An arginine projects from a helix in the middle of the site that this antibody Fv faces on the bacterial ribonuclease VapC. Its long, positively charged side chain can pair with an acid, donate hydrogen bonds and lie against an aromatic ring, and in the starting model both antibody chains reach it.

Target sequence: MSEVVLDASALLAVFNGEPGSDRVIEALPEAVISAVNLAEVATKLQERGMPDDRIRANIEALELTVIPLEMGLAIDTGLLRAATRSAGLSLGDRACLALAGSLGATAVTTDRAWQDLDIGIAIELAR

Starting Fv: VH: EVQLVESGGGLVKPGGSLKLSCAASGFTYPGLEESWVRQTPEKRLELVAHIFYIRGKPYYPDTVKGRFTISRDNAKNTLYLQMSSLKSEDTAMYYCTRNDYLKNAMKYWGQGTTLTVSS VL: DIVMTQSHKFMSTSVGDRVSITCKASQDIGNGVAWYQQRPGQSPKLLIYSASRRSTGVPDRFTGSGSGTDFTFTISSVQAEDLAVYYCQQYSNVLPTFGGGTKLEIK

Predicted complex (target, then binder):
Amino acid sequence: MSEVVLDASALLAVFNGEPGSDRVIEALPEAVISAVNLAEVATKLQERGMPDDRIRANIEALELTVIPLEMGLAIDTGLLRAATRSAGLSLGDRACLALAGSLGATAVTTDRAWQDLDIGIAIELAR
Amino acid sequence: EVQLVESGGGLVKPGGSLKLSCAASGFTYPGLEESWVRQTPEKRLELVAHIFYIRGKPYYPDTVKGRFTISRDNAKNTLYLQMSSLKSEDTAMYYCTRNDYLKNAMKYWGQGTTLTVSS
Amino acid sequence: DIVMTQSHKFMSTSVGDRVSITCKASQDIGNGVAWYQQRPGQSPKLLIYSASRRSTGVPDRFTGSGSGTDFTFTISSVQAEDLAVYYCQQYSNVLPTFGGGTKLEIK
Repeated sequence: MSEVVLDASALLAVFNGEPGSDRVIEALPEAVISAVNLAEVATKLQERGMPDDRIRANIEALELTVIPLEMGLAIDTGLLRAATRSAGLSLGDRACLALAGSLGATAVTTDRAWQDLDIGIAIELAR
Repeated sequence: EVQLVESGGGLVKPGGSLKLSCAASGFTYPGLEESWVRQTPEKRLELVAHIFYIRGKPYYPDTVKGRFTISRDNAKNTLYLQMSSLKSEDTAMYYCTRNDYLKNAMKYWGQGTTLTVSS
Repeated sequence: DIVMTQSHKFMSTSVGDRVSITCKASQDIGNGVAWYQQRPGQSPKLLIYSASRRSTGVPDRFTGSGSGTDFTFTISSVQAEDLAVYYCQQYSNVLPTFGGGTKLEIK
């Protein structure tokens, strides 16, 4: 069974009750997320009005496996810019992809722009 | 459109047991966080059980811990409260609630079902 | 447990008046406060969340303020339909607790 790496949009779909949230919920026991993407999730929850202490409690209740952005992953994240420029992926999107590449895992996203990438990293659109 | 409907209330003797149900309809996705909140005859609101859907992890205040069990049947979109060792102080109107996802406050409430614990 | 205290059980007012209901938390809860209205014979209804944000469809006359331990709910111009009990709630953690409620009576 392959590990999955969640981008911020995939985890936010759970909190928003969006299409694809069931797939992400099923994957949570095996899933990992970059600390960069977790920071994005926390930011978006705050922008939408969730109280700060509640954000902490909700994230802790998910019991996520969080991977820090150490030097090797940080460099790989930066080097993905050229191959992903046409899709307009953010730094956080590239951190997700770099982590997936390093683990040989599938990146799970709700962003259709990722489907057209030809970068040697498996990508699944959560629906 | 969206509805939460509680059922299963009634009259029970002290020490007895009862199971409450809350049927959800009209929602496009099962609730992330669901609770049982009771309102005493004195009109105090007290959470008695909370469940986080993703891990099914329950939380209880000390007043009911060990006596009440919250559970969920996802296929039926139904929340349950199993109550045992009932006491007169458990007499209340019992509401089920569902949080609003992004607001994460108790947005949705049922109409309630009454439990009376008396000899 | 975090204790939420509403110091007034009853308040009497007239249509058009401004009324404020207070709520105090036993510890710092940031902005993790909600306010609920319960009209006679009805279930509680969420009015305010995150201390100061109105839930969808809630009229502008309902406002909330405060942070930390001291919170205020205000009705700027009371209407006859505002006859209800108002509850504050902390929801900063996984075991939300409610204030004792403040019953607003219209003269």

All structures and binding effects described here are computed estimates that experiments would have to confirm. Antibody residues carry H: or L: for the heavy or light chain, target residues have no prefix, and numbering runs sequentially along each chain rather than following an antibody scheme.

The arginine, Arg54, begins in a salt bridge with H:Glu33 and also meets H:Asn104, L:Tyr91 and the backbone of L:Asn93. CDR-H2 covers a hydrophobic patch made of Ile25, Leu28, Ala61 and Leu62, with Glu63 at its edge. CDR-H1 and CDR-H3 share the stretch from Phe15 to Gly17, while the light chain rests on Gly49 and Pro51. Each candidate is compared with the parent sequence, meaning the best design so far.

The first candidate combines H:R55F with H:L102K, and it ranks worse. In the parent sequence, H:Arg55 hydrogen-bonds to the backbone of Leu62 and Glu63, and H:Leu102 lies against Asn16 and Arg48. Phenylalanine cannot donate those bonds, and lysine would bring a positive charge near Arg48. Either could be costly, but the candidate has no reliable bound model to check.

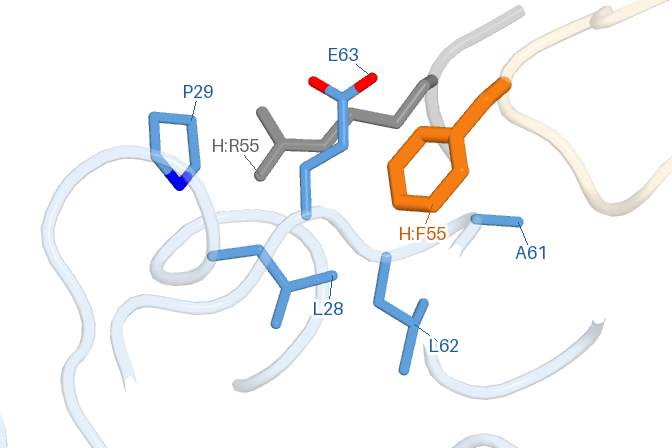
H:R55F near Leu62 and Glu63, with the old side chain in gray, the new one in orange and target residues in blue. The close-ups each come from a single predicted structure, whose polar contacts are dashed; the description keeps to bonds found in a majority of the models.

Pairing H:Y29V with H:R55G is expected to reduce affinity. Valine replaces the ring that rests on Gly17, and glycine removes the side chain that reaches the backbone of Leu62 and Glu63. The new contacts are uncertain, so neither mutation can be singled out, and the starting design stays.

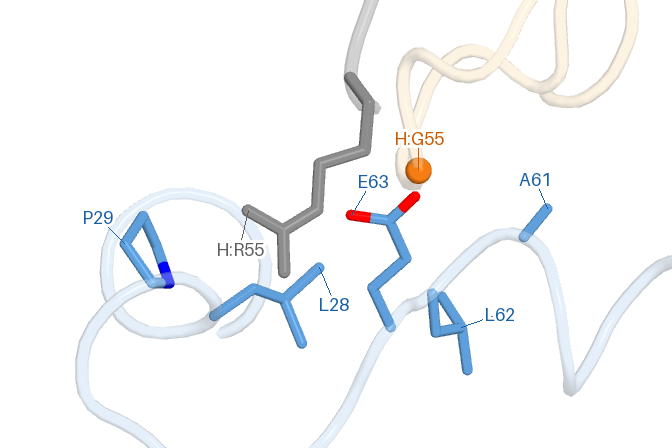
H:R55G beside Pro29, Leu62 and Glu63.

With H:Y101L and H:L102Q, predicted affinity is higher. H:Tyr101 covers Phe15, Asn16 and Gly17, whereas leucine only grazes these and Met50. The glutamine keeps contact with Arg48 but eases away from Asn16, and H:Asn104 stops packing against Arg54. A polar amide may be a better neighbor for Arg48, though the thinner contacts do not explain the gain. Both mutations enter the parent sequence.

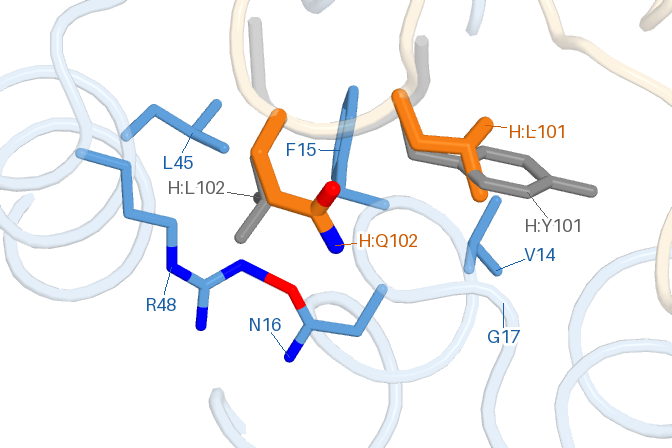
H:Y101L and H:L102Q facing Phe15, Asn16, Gly17 and Arg48.

The next candidate adds H:Y53P and H:N104H and outperforms its parent in silico. Proline gives up a marginal touch on Ile25. Histidine stays against Met50 but lacks the asparagine's hydrogen bonds to Arg54 and Asn58. Elsewhere, H:Phe52 gains Ala57, H:Arg55 settles against Glu63, and L:Arg53 trades contact with Gly49 for a hydrogen bond to the Arg48 backbone. The benefit may come from this wider reseating, and both mutations are kept.

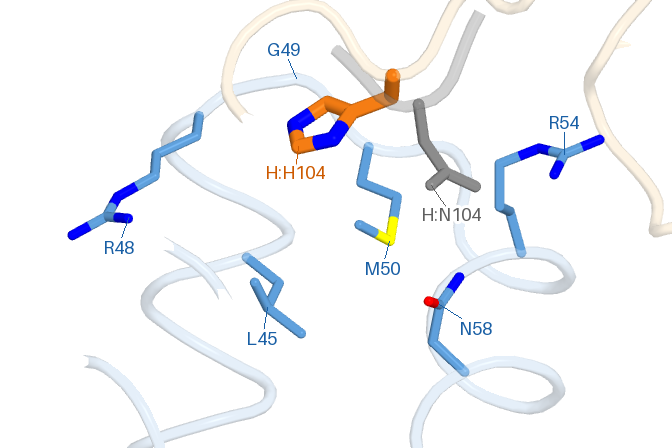
H:N104H among Met50, Arg54 and Asn58.

A candidate carrying H:E33Q and L:Y91D is predicted to bind far more weakly. In the parent sequence, H:Glu33 forms the salt bridge to Arg54 and a hydrogen bond to Asn58, while L:Tyr91 lies on Pro51 and bonds to Arg54 through its backbone. Glutamine keeps the shape of glutamate without its charge, and aspartate offers no ring for the proline to rest on. Both losses could matter, although no dependable complex emerges.

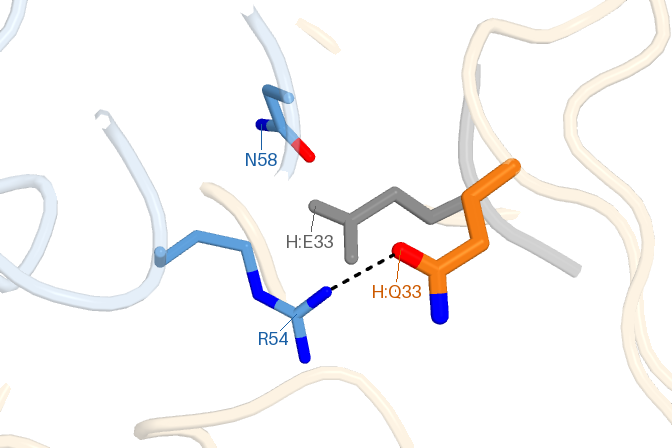
H:E33Q next to Arg54 and Asn58.

Together, H:N99I and L:L95P underperform in silico. H:Ile99 only brushes Arg54, as the asparagine does, and neither residue at L:95 holds a stable target contact. However, L:Ser50, L:Arg53 and L:Asn93 lose their hydrogen bonds to Gly49, Arg48 and Arg54, respectively. Residues with little direct contact may thus help position the light chain.

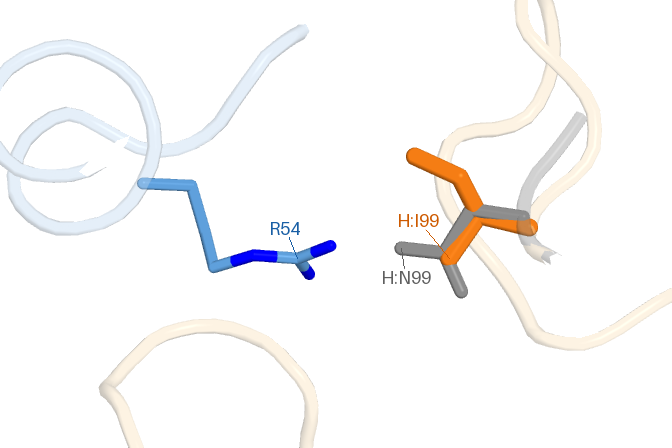
H:N99I shown with Arg54.

Predicted affinity is much lower with H:E33A and L:Y91R. Alanine removes the acid that pairs with Arg54, and the new arginine replaces the ring on Pro51 with a positive charge close to that same Arg54. Repulsion is plausible, but this candidate cannot be placed with confidence. Because the two positions again change together, their separate contributions remain unknown.

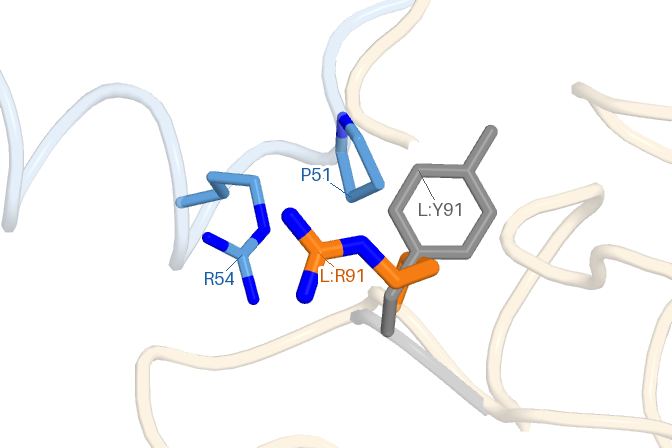
L:Y91R laid onto the parent's pose, beside Pro51 and Arg54.

The combination of H:H104L and L:V94A ranks far worse. Leucine still meets Met50, as histidine does, while the shorter L:Ala94 hardly reaches Ala57, on which the valine rests. H:Arg55 also loses its packing against Glu63, and L:Ser50 its bond to the Gly49 backbone. Keeping a hydrophobic partner for Met50 is apparently not enough to preserve the wider fit.

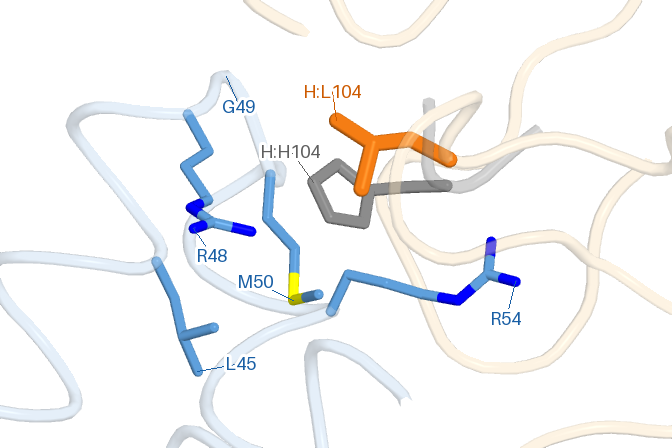
H:H104L near Arg48, Met50 and Arg54.

Making H:F52R, H:R55K, L:S50D and L:V94A at once is expected to reduce affinity sharply. There is no trustworthy bound model, so the parent's contacts are the only guide. A charge replaces the ring covering Ala57, Asn58 and Ala61, and lysine may struggle to bridge Leu62 and Glu63 as arginine does. Aspartate lacks the serine hydroxyl for bonding to the Gly49 backbone, and alanine offers Ala57 less surface. The blame cannot be divided among them.

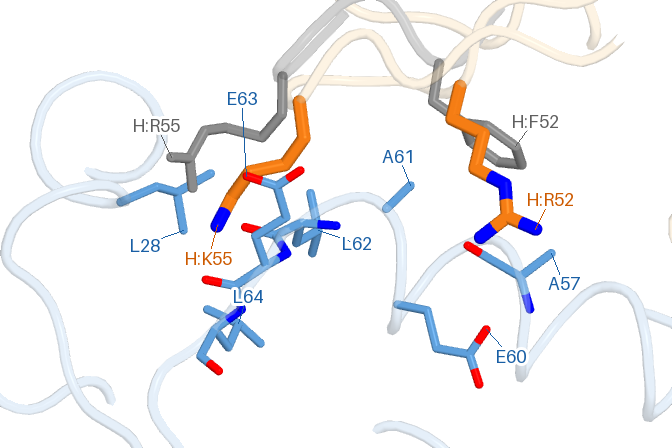
H:R55K and H:F52R laid onto the parent's pose, with Ala57, Ala61, Leu62 and Glu63.

Another candidate brings together H:Y29V, H:K107A, L:S55H and L:N93T, and is predicted to bind more tightly. H:Val29 sits against Gly17, which the tyrosine by now only skims, so a compact side chain may fit this loop better. L:Thr93 preserves the backbone bond to Arg54, and positions H:107 and L:55 make no lasting target contact before or after. The light chain's bonds to the Gly49 and Arg48 backbones disappear, suggesting that they are dispensable. All four mutations carry forward, with none isolated as the cause.

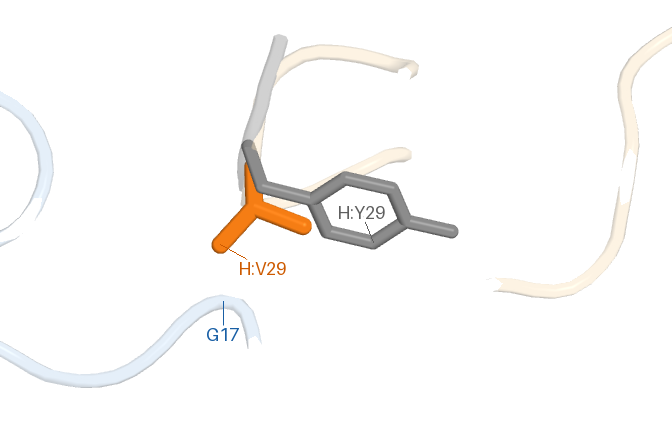
H:Y29V beside Gly17.

Adding H:G31A and L:P96V is expected to enhance affinity. Neither glycine nor alanine at H:31 engages the target steadily, valine at L:96 skims Arg54 just as proline does, and L:Val94 loses its contact with Ala57. These contacts leave the gain unexplained, although replacing a glycine and a proline could alter the shapes the loops prefer. This candidate becomes the parent sequence.

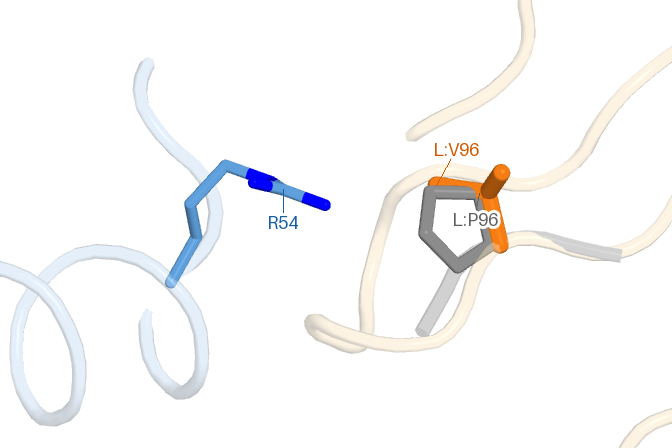
L:P96V shown with Arg54.

A candidate with H:P30R, H:Q102L, H:H104N and L:T93N underperforms by a wide margin in silico. H:Pro30 rests on Ile25, a nonpolar contact that arginine does not replace. The other mutations restore starting residues: H:Leu102 meets Asn16, H:Asn104 meets Met50 and Arg54, and L:Asn93 keeps the backbone bond. H:Leu101 takes over Phe15 from H:Leu32, and H:Ile54 shifts from Leu62 to Leu28. Losing the rigid proline may unsettle CDR-H1, but this candidate alone cannot show that.

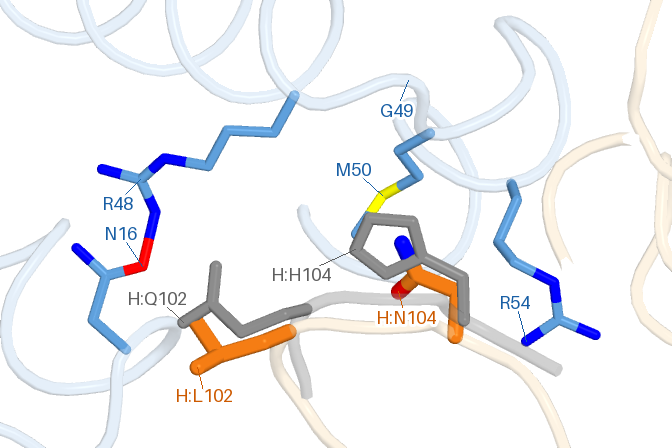
H:H104N and H:Q102L with Asn16, Arg48, Met50 and Arg54.

The conservative pair H:L32I and L:V94L leaves predicted affinity about the same. Isoleucine lies against Phe15 as leucine does, and L:Leu94 retains the backbone bond to Arg54 while reaching Ala57. Both positions seem to tolerate a similar aliphatic side chain, and an added contact need not bring a net gain. The parent sequence is retained.

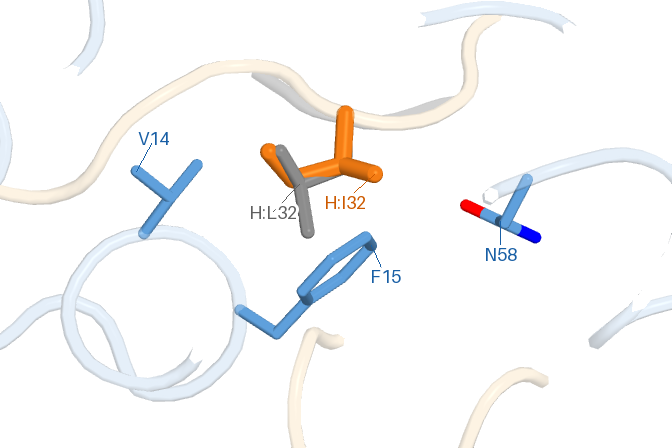
H:L32I near Val14, Phe15 and Asn58.

With H:L32Y and L:G32R, the Fv is predicted to bind much more weakly. Tyrosine loses the leucine's contact with Phe15, perhaps because its ring is too large for a space that accepts leucine or isoleucine. L:Arg32 presses against Gly49 and Pro51, where glycine only grazes Pro51, and the L:Val94 backbone gains a bond to Asp53. Yet L:Tyr91 loses its bond to Arg54 and H:Arg55 leaves Pro29, so added bulk at either site may displace the Fv.

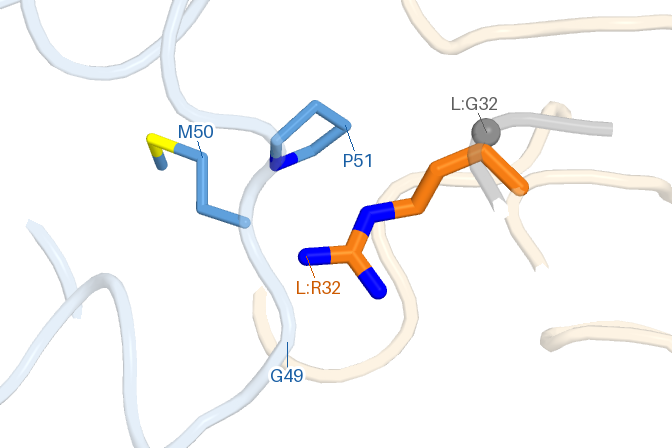
L:G32R facing Gly49, Met50 and Pro51.

The set H:V29S, H:R55G, H:K57R and L:N31K ranks worse than the parent sequence. Serine loosens the contact with Gly17, and glycine forfeits the hold of H:Arg55 on Pro29, Leu62 and Glu63, merely brushing Ala61. H:Arg57 stays on Ala61 and forms its own salt bridge to Glu63, while L:31 remains without a stable contact. Moving the salt bridge to a neighbor apparently fails to offset the lost packing and backbone bond.

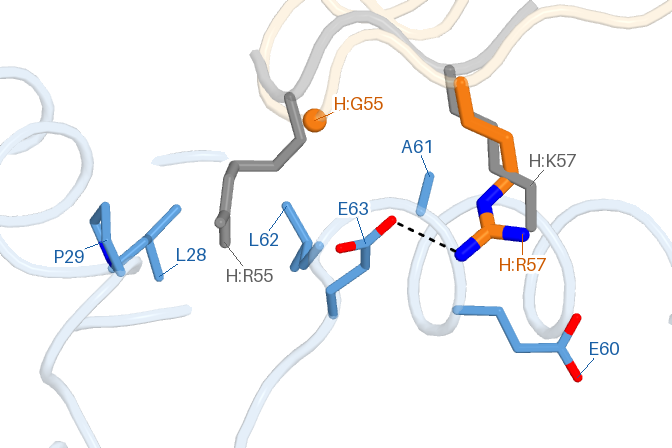
H:R55G and H:K57R around Pro29, Ala61, Leu62 and Glu63.

Applied by themselves, the reversions H:H104N and L:T93N rank about level with the parent sequence, which stays in place. Asparagine at H:104 keeps the Met50 contact, the L:93 backbone still bonds to Arg54, and H:Leu101 gains Phe15. Since this pair is roughly neutral, the large predicted loss when it accompanies H:P30R and H:Q102L probably involves one or both of those mutations.

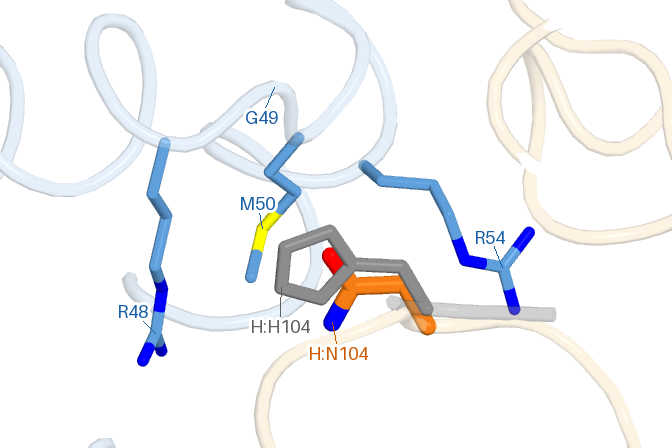
H:H104N beside Arg48, Gly49, Met50 and Arg54.

The best design overall is the candidate that introduces H:G31A and L:P96V. It also carries H:Y29V, H:Y53P, H:Y101L, H:L102Q, H:N104H, H:K107A, L:S55H and L:N93T. It ranks far better than the starting Fv, and its interface is predicted with confidence.

Final Fv: VH: EVQLVESGGGLVKPGGSLKLSCAASGFTVPALEESWVRQTPEKRLELVAHIFPIRGKPYYPDTVKGRFTISRDNAKNTLYLQMSSLKSEDTAMYYCTRNDLQKHAMAYWGQGTTLTVSS VL: DIVMTQSHKFMSTSVGDRVSITCKASQDIGNGVAWYQQRPGQSPKLLIYSASRRHTGVPDRFTGSGSGTDFTFTISSVQAEDLAVYYCQQYSTVLVTFGGGTKLEIK

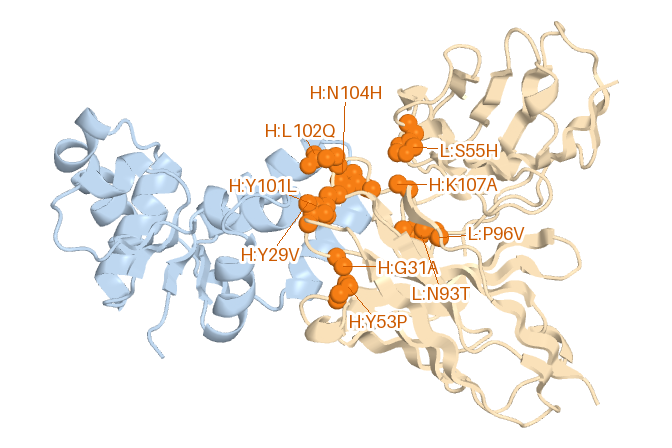
The whole final complex, with the target in pale blue, the Fv in pale orange and side chains that differ from the start as orange spheres.

Against this target, the predictions favor a binder organized around Arg54. A glutamate at H:33 pairs with its charge and bonds to Asn58, while the backbones of L:91, L:93 and L:94 accept hydrogen bonds from the arginine. Those bonds allow modest side-chain changes at L:93 and L:94, whereas the favored residue at L:91 is a tyrosine lying on Pro51. At the edge of the site, arginine at H:55 combines packing, a bond to the Leu62 backbone and a salt bridge to Glu63.

Around these polar anchors, the models favor well-fitting nonpolar side chains: valine at H:29 on Gly17, proline at H:30 on Ile25, leucine or isoleucine at H:32 on Phe15, phenylalanine at H:52 over Ala57 and Ala61, and isoleucine at H:54 against Ile25 and Leu62. Histidine or asparagine suits H:104 beside Met50.

The predictions disfavor candidates that remove the acid facing Arg54, replace H:Arg55, put charges at H:30, H:52 or L:91, enlarge H:32 and L:32, or pair leucine at H:104 with alanine at L:94. Every candidate carries several mutations, so these preferences are firmer for the combinations than for any single position.